Student: The target, a DUF262 domain-containing protein from Enterobacteriaceae, presents a site where oily and aromatic side chains lie among charged ones. A binder has to cover the former without stranding the latter away from water.

The target sequence is: MIEASMEKELQLKADEQIKAYSKKIDFYTSEYTVEILAQKVRAGEYTVPAYQREYTWDEPRKCKFIESLIIGLPIPFVFFWMNDDTGKLEIVDGSQRLRTIEEYFNNRLTLDGLERLDLLNGTRFEDLPLARQRKILNKSVMTPTY

The starting design, an 84-residue minibinder, is: SPRFRMSDEQYDQLYEDYAPYFKKDPDMQKVLKKLVDVAKGSNLDEFKKAVGKFSKKELELILKYKDNPPYVAFMLTIIFALKN

Computed backbone of the complex, before any changes:
């Protein structure tokens, strides 16, 4: 009986937690091209939370993401938080995606270990045909801001 | 809207991206995995109902980490995807 009553209280608190997250999501949505996002990352316009700096993608994971981008698979949204005190955007989710995008388009990532696009192994962004470069840069990414 | 929906593969990647932040708490890693599995194919109301059925220990872990920044980011991402 006490165990069941305590479990009900935990259930109510967990439901309240999820509701609080849902209510706090007062967001607007922007849509940026990959090109514009890479420019903003290079310019330092986004703040990376300290915890996200603890775990960076290794090269295979970065290459897998770029392969998905080139193939044309949907890019997961990049989620920001507006810091009301500074006016700067902080990354909620997507810091490694944004970092990888910036690295690849500035020719600091050489593709390796690709399975679907194995003919691109050993290449960098600058090695792609110009039409392909343009097509990739023009892809849209949804960027909700909380 | 399809723009913000996550595929099952994207939910699995979300787990893989966040699990390392909890490598010292394997029980919490299991909770993250369960949260992702519940989110697949759910809407927000279904997700909340399923989380309400978690065990006492699982619910205690969720509440323990309520202010932990990687957990908050993980949950905000799921909830945003499920709202849309």
């Amino acid at each position: 009986m006490i165990e069941a009553s305590m479990e009900k209280e935990l259930q109510l608190k967990a439901d309240e937690q999820i509701k609080a997250y849902s209510k706090k999501i007062d967001f607007y949505t922007s849509e940026y091209t990959v090109e514009i996002l890479a420019q903003k990352v290079r310019a330092g316009e986004y703040t990376v939370p300290a915890y996200q700096r603890e775990y960076t993608w290794d090269e295979p994971r970065k290459c897998k993401f770029i392969e998905s981008l080139i193939i044309g698979l949907p890019i997961p949204f990049v989620f920001f938080w507006m810091n009301d005190d500074t006016g700067k955007l902080e990354i909620v989710d997507g810091s490694q995606r944004l970092r990888t995008i910036e690295e690849y388009f500035n020719n600091r990532l050489t593709l390796d270990g690709l399975e679907r696009l194995d003919l691109l192994n050993g290449t960098r962004f600058e090695d792609l045909p110009l039409a392909r470069q343009r097509k990739i840069l023009n892809k849209s990414v949804m960027t909700p801001t909380y | 809207s399809p723009r913000f929906r996550m595929s099952d593969e994207q939910y699995d990647q979300l787990y893989e991206d966040y699990a390392p932040y909890f490598k010292k708490d394997p029980d919490m890693q299991k909770v993250l995995k369960k949260l992702v599995d519940v989110a697949k194919g759910s809407n927000l109301d279904e997700f909340k109902k399923a989380v309400g059925k978690f065990s006492k220990k699982e619910l205690e872990l969720i509440l323990k980490y309520k202010d932990n920044p990687p957990y908050v980011a993980f949950m905000l991402t799921i909830i945003f995807a499920l709202k849309n």

How are substitutions judged?

Tutor: Each trial is compared with the parent sequence, meaning the best design so far. All structures and effects on binding here are computed predictions, not laboratory measurements. Residues are the binder's unless we assign them to the target.

Student: The first trial is L14D+G52D+L59Q. L14 grazes target D93, G52 has a backbone hydrogen bond with target Q11, and L59 rests on target L10 and Q11. Is this predicted to strengthen or weaken binding?

Tutor: To weaken it greatly, leaving no reliable binding arrangement. Making L59 polar or crowding the space beside G52 could be responsible, but the effects cannot be separated.

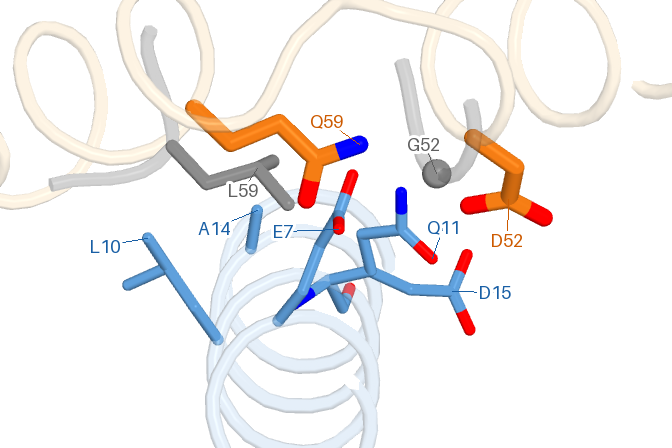
L59Q and G52D near target E7, L10, Q11, A14 and D15, with old side chains gray, new ones orange and target residues blue. Dashes in these pictures mark polar contacts in a single prediction; the text goes by what most predictions agree on, which may be fewer bonds.

Student: In K48R+L63Y, K48 in helix 3 lies against target I18, and L63 in helix 4 against target L10 and K13. Does the pair favour predicted binding or disfavour it?

Tutor: It favours it, and becomes the parent sequence. R48 keeps target I18 and adds a salt bridge to target D15, though it also meets the like-charged target K19. Y63 touches what leucine did, so the new bridge is a plausible, unproven explanation.

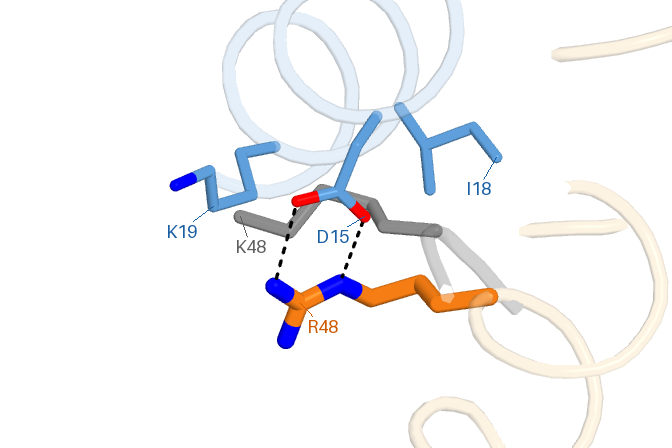
K48R beside target D15, I18 and K19.

Student: K66L changes a loop residue that has a backbone hydrogen bond with target Y21. Is it expected to retain less affinity than the parent sequence?

Tutor: No, it is predicted to hold more, and is carried forward. L66 lies against target Q17 and forms a backbone hydrogen bond with it. Leucine probably settles there more easily than lysine, whose charge prefers water.

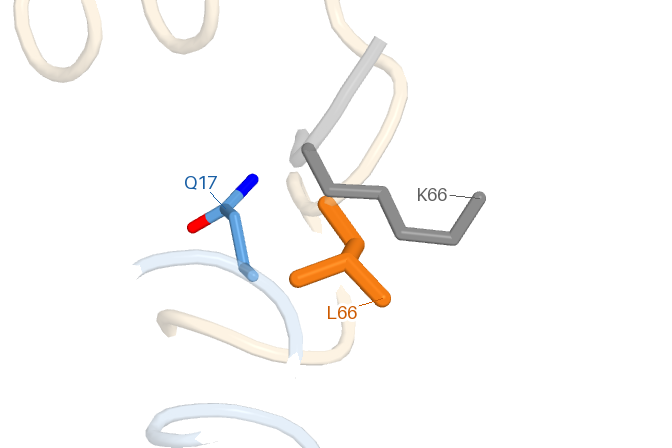
K66L beside target Q17.

Student: In Y18L+L66I, Y18 in helix 1 hydrogen-bonds to target D93 and the backbone of target V92, while L66 holds target Q17. Does the target get a stronger predicted partner?

Tutor: No, a far weaker one that cannot be placed with confidence. Leucine lacks tyrosine's hydrogen-bonding hydroxyl, and isoleucine's branch near the backbone may disturb the loop.

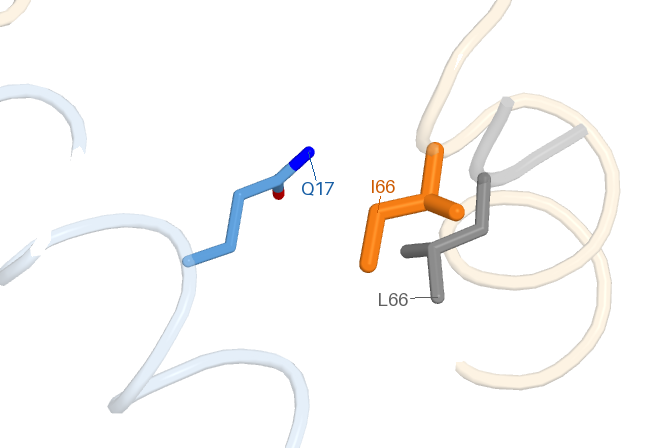
L66I beside target Q17.

Student: F80 in helix 5 nestles among target F27, F77, F79, P144 and Y146. Is F80R predicted to strengthen or weaken binding?

Tutor: To weaken it severely, with no credible complex. This lone substitution puts a charge where the target offers a hydrophobic pocket, probably with nothing to repay the loss of water.

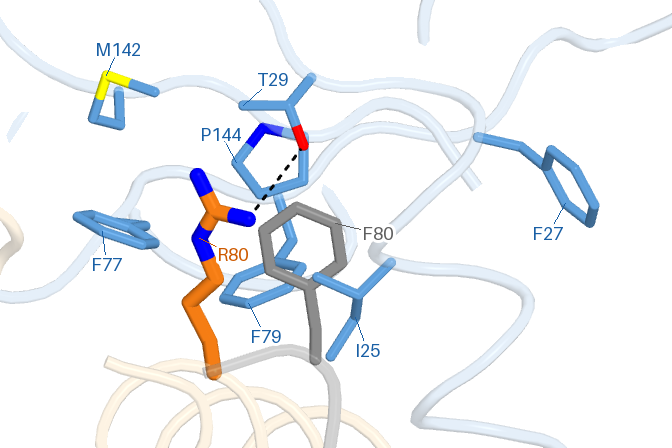
F80R among target F27, F77, F79 and P144.

Student: L14H+Y71Q+N84L alters L14's light touch on target D93, Y71's hydrogen bond to target Q17 and the terminal N84's contact with target F27. Does it favour modelled binding?

Tutor: It strongly disfavours it, and no dependable placement emerges. Glutamine may be too short to replace Y71's bond, but the contacts do not identify a cause.

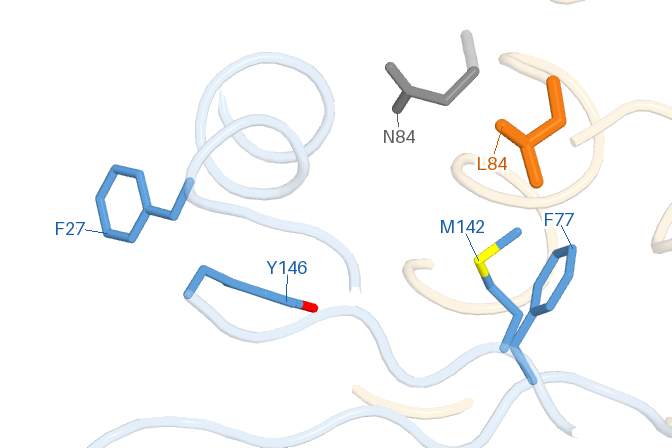
N84L near target F27, F77, M142 and Y146.

Student: In R48Y+I79M, R48 bridges to target D15, and I79 in helix 5 sits against target I18, Y21 and S22. Does the variant retain less predicted affinity?

Tutor: Yes, far less, with no convincing fit. Tyrosine cannot form the salt bridge, and flexible methionine may fit the target helix less snugly than isoleucine.

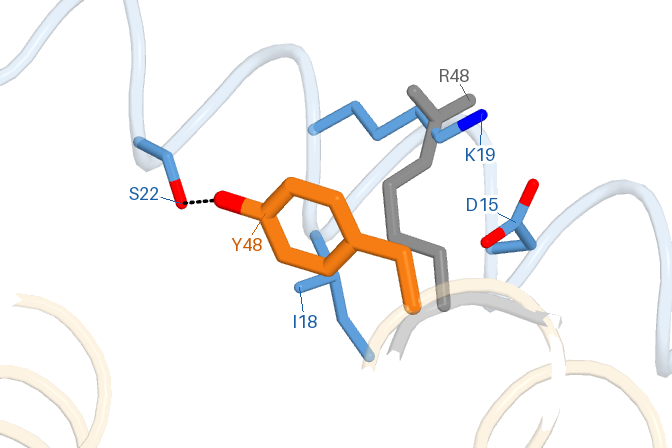
R48Y beside target D15, I18, K19 and S22.

Student: Next is Q13E+P20F+Y63L. In helix 1, Q13 brushes target R61 and P20 meets target Y55, while Y63 covers target L10 and K13. Is this modelled as a stronger partner?

Tutor: Yes, and it becomes the parent sequence. F20 lies across target E54 and Y55, E13 has a backbone hydrogen bond with target R61, and the restored L63 keeps the same neighbours. Nearby, E16 gains a salt bridge to target R61 and D17 a hydrogen bond to target Y55. Helix 1 seems better seated, though no single substitution can take the credit.

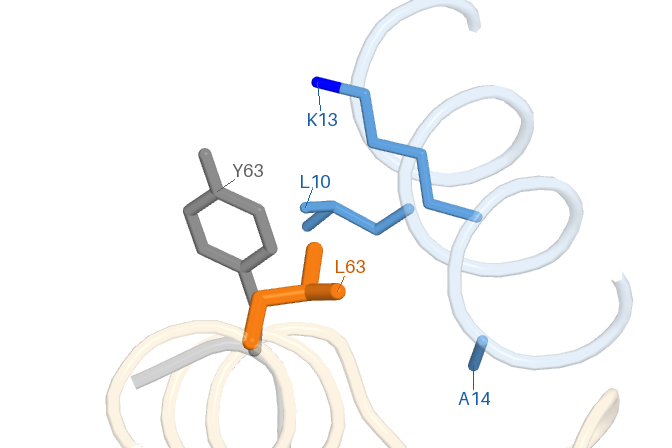
Y63L beside target L10, K13 and A14.

Student: In F4T+K56R+L59Q, the loop residue F4 contacts target F27, T29, F77, M142 and P144. K56 skims target E3, E7 and L10, and L59 covers target L10 and Q11. Is binding predicted to strengthen or weaken?

Tutor: To weaken sharply, leaving the binder's position uncertain. Threonine is probably too small to cover F4's patch. L59Q also appears in an earlier loss, but again in company.

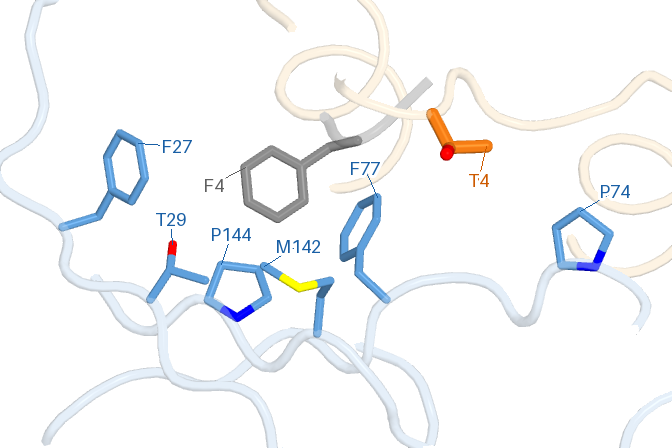
F4T near target F27, T29, F77, M142 and P144, with the variant laid onto the earlier design's pose.

Student: In D17K+V51I, D17 hydrogen-bonds to target Y55 and W57 and pairs with target R61, while V51 touches target I18. Does the prediction favour or disfavour this?

Tutor: It disfavours it. K17 still touches target Y55 and finds a salt bridge to target D93, but loses aspartate's bonds and approaches the positive target R97. I51 only grazes target I18, and E16 loses its bridge. The charge reversal probably costs more than it gains, although V51I may contribute.

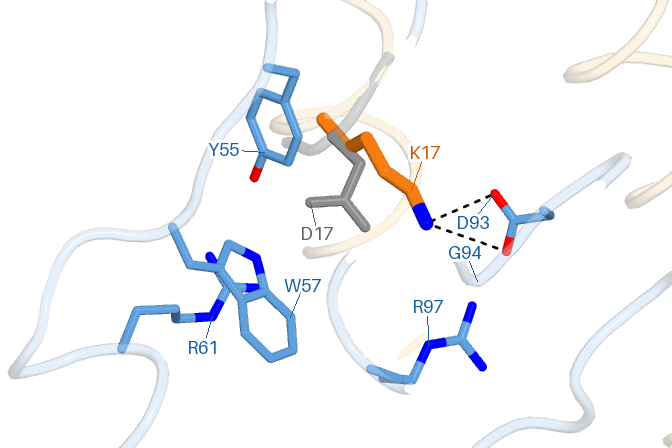
D17K among target Y55, W57, R61, D93 and R97.

Student: E13Q+L59V+I79Y changes E13 at target R61, L59 at target L10 and Q11, and I79 at target I18, Y21 and S22. Is less affinity expected?

Tutor: Yes, much less, and no trustworthy complex is predicted. Valine may fall short where leucine reaches, and tyrosine may overfill the space of I79.

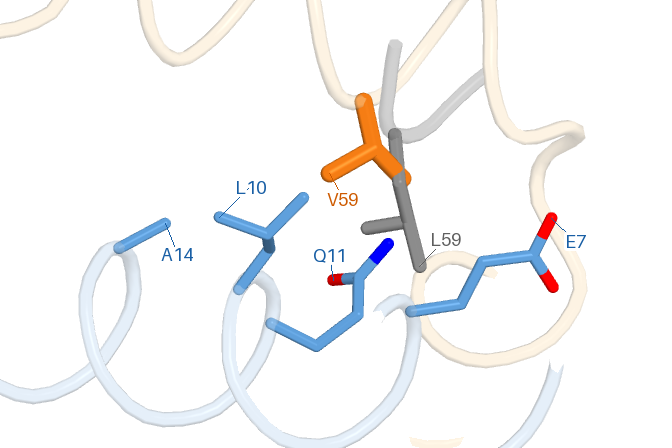
L59V near target E7, L10, Q11 and A14.

Student: In E9R+F47L+K56L, E9 forms a salt bridge with target K64, F47 leans on target I18, and K56 skims target E3, E7 and L10. Is the predicted partner stronger?

Tutor: No, far weaker, with no settled arrangement. Arginine would face a like charge at target K64, and leucine may cover target I18 less well than F47.

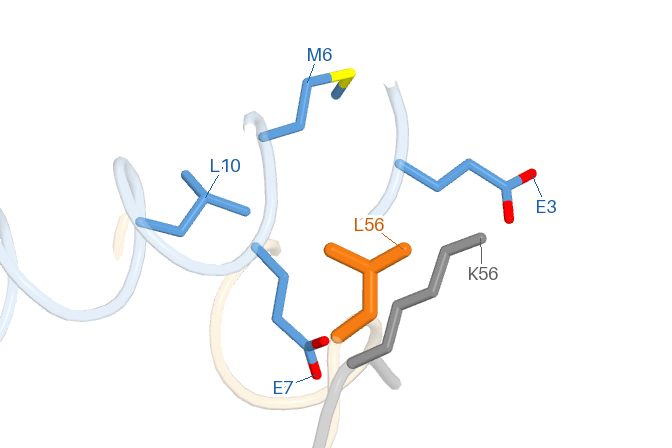
K56L near target E3, M6, E7 and L10.

Student: F47M+P70I+A81L changes F47 on target I18 and two helix 5 residues, P70 on target Y51 and A81 on target F77. Should modelled binding strengthen or weaken?

Tutor: It weakens greatly, and the binder has no reliable placement. Proline may help shape the start of helix 5, and leucine may crowd A81's space, but neither is tested alone.

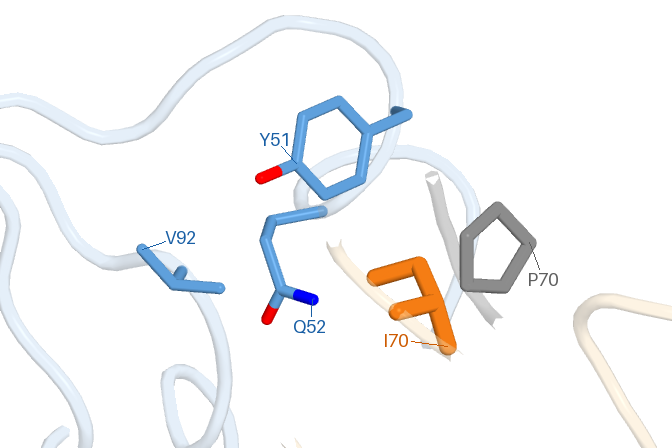
P70I near target Y51, Q52 and V92.

Student: In F20M+V51Y+S55G, F20 covers target E54 and Y55, V51 meets target I18, and the loop residue S55 brushes target E7. Does this favour predicted binding?

Tutor: It disfavours it. The binder's Y51 spreads over target A14, D15 and I18, and G55 still brushes target E7. However, M20 keeps only target Y55, D17 loses hold of that ring, and E16 loses its bridge. The losses along helix 1 may outweigh the added contact.

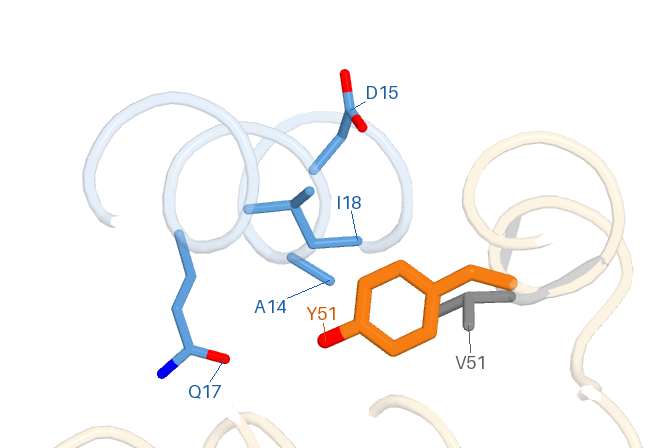
V51Y beside target A14, D15, Q17 and I18.

Student: F80W enlarges the ring that now sits among target F27, F77, F79 and P144. Does it retain less computed affinity than the parent sequence?

Tutor: Yes, far less. W80 stays in the pocket, reaching target I25 and M142 but leaving target F27, while F4 loses target T29 and P144. The larger ring appears to displace its neighbour on this shared patch.

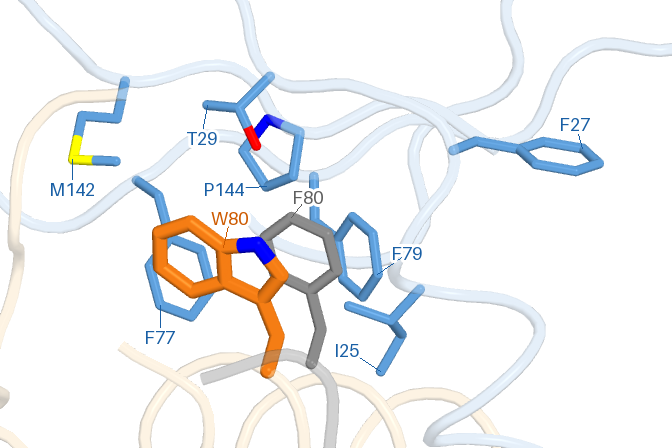
F80W among target I25, F27, F77, F79, M142 and P144.

Student: The binder's Y21, in helix 1, lies against target Y51, Q52 and Y55. Does Y21E give the target a stronger predicted partner?

Tutor: No, a much weaker one. E21 touches only target Y51. A carboxylate probably makes a poor replacement for a broad ring against the target's tyrosines.

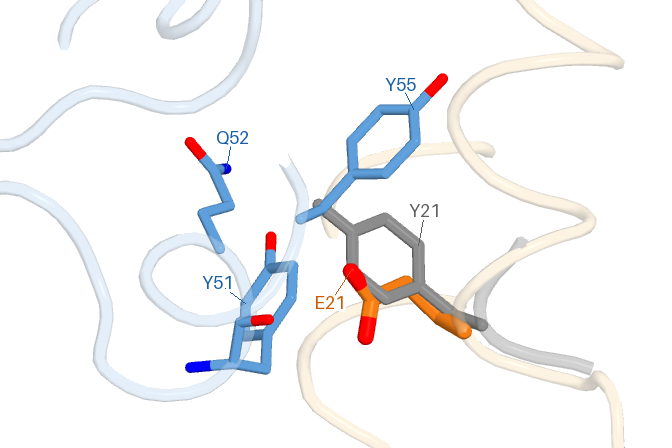
Y21E beside target Y51, Q52 and Y55.

Student: In L44F+Y71A+A81W, L44 in helix 3 just reaches target I18 and S22, Y71 hydrogen-bonds to target Q17, and A81 touches target F77. Is binding predicted to strengthen or weaken?

Tutor: To weaken greatly. F44 makes fuller contact with target I18 and S22, but A71 has no lasting contact and W81 meets target P76 instead. F4 also loses target T29, F77 and P144. The missing hydrogen bond and the disturbed aromatic patch are both plausible causes.

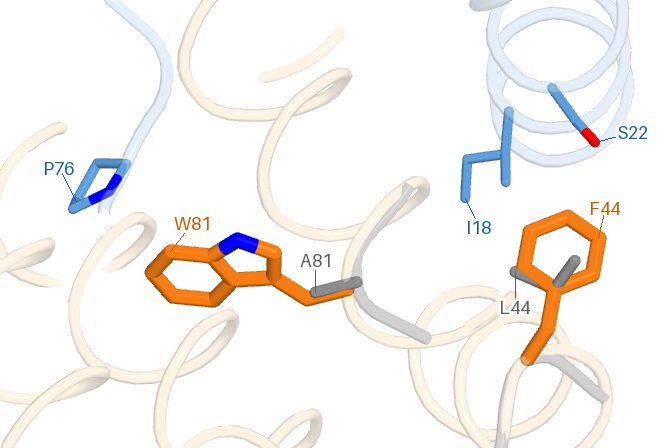
L44F and A81W near target I18, S22 and P76, with the old binder laid onto the new pose.

Student: Which design is best overall?

Tutor: The one carrying Q13E+P20F+K48R+K66L, with position 63 back at leucine. Its interface is confidently modelled, and it is predicted to bind far better than the start.

Its sequence is: SPRFRMSDEQYDELYEDYAFYFKKDPDMQKVLKKLVDVAKGSNLDEFRKAVGKFSKKELELILKYLDNPPYVAFMLTIIFALKN

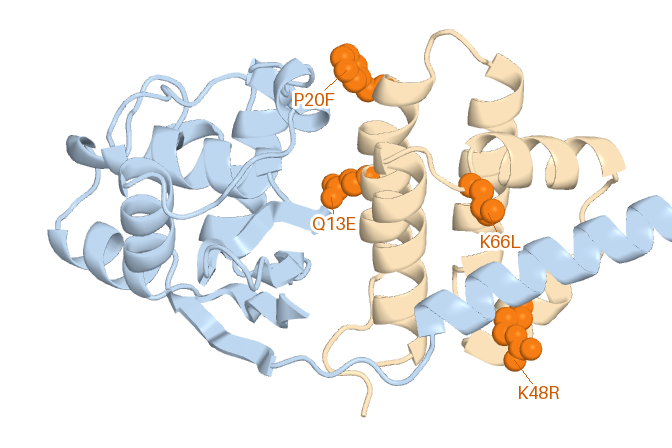
The final complex, with the target pale blue, the binder pale orange and side chains that differ from the start as orange spheres.

Student: What does this target want from a binder?

Tutor: The predictions favour phenylalanine at 80 in the pocket around target F77, tyrosine at 21 against target Y51 and Y55, and leucine over lysine at 66 beside target Q17. Single substitutions support these choices.

Less directly, they favour F4 sharing F80's patch, F20 on target Y55, and hydrophobic F47, V51, L59 and I79 along the target helix bearing L10 and I18. Around these belong matched polar groups: acidic E9, E16 and D17 facing target K64 and R61, R48 facing target D15, and Y18 and Y71 hydrogen-bonding to target D93 and Q17.

The predictions argue against putting charges in place of the rings at 21 and 80, and probably against positive residues at 9 and 17. They also discourage extra bulk near target F77, where even tryptophan is a poor substitute for phenylalanine.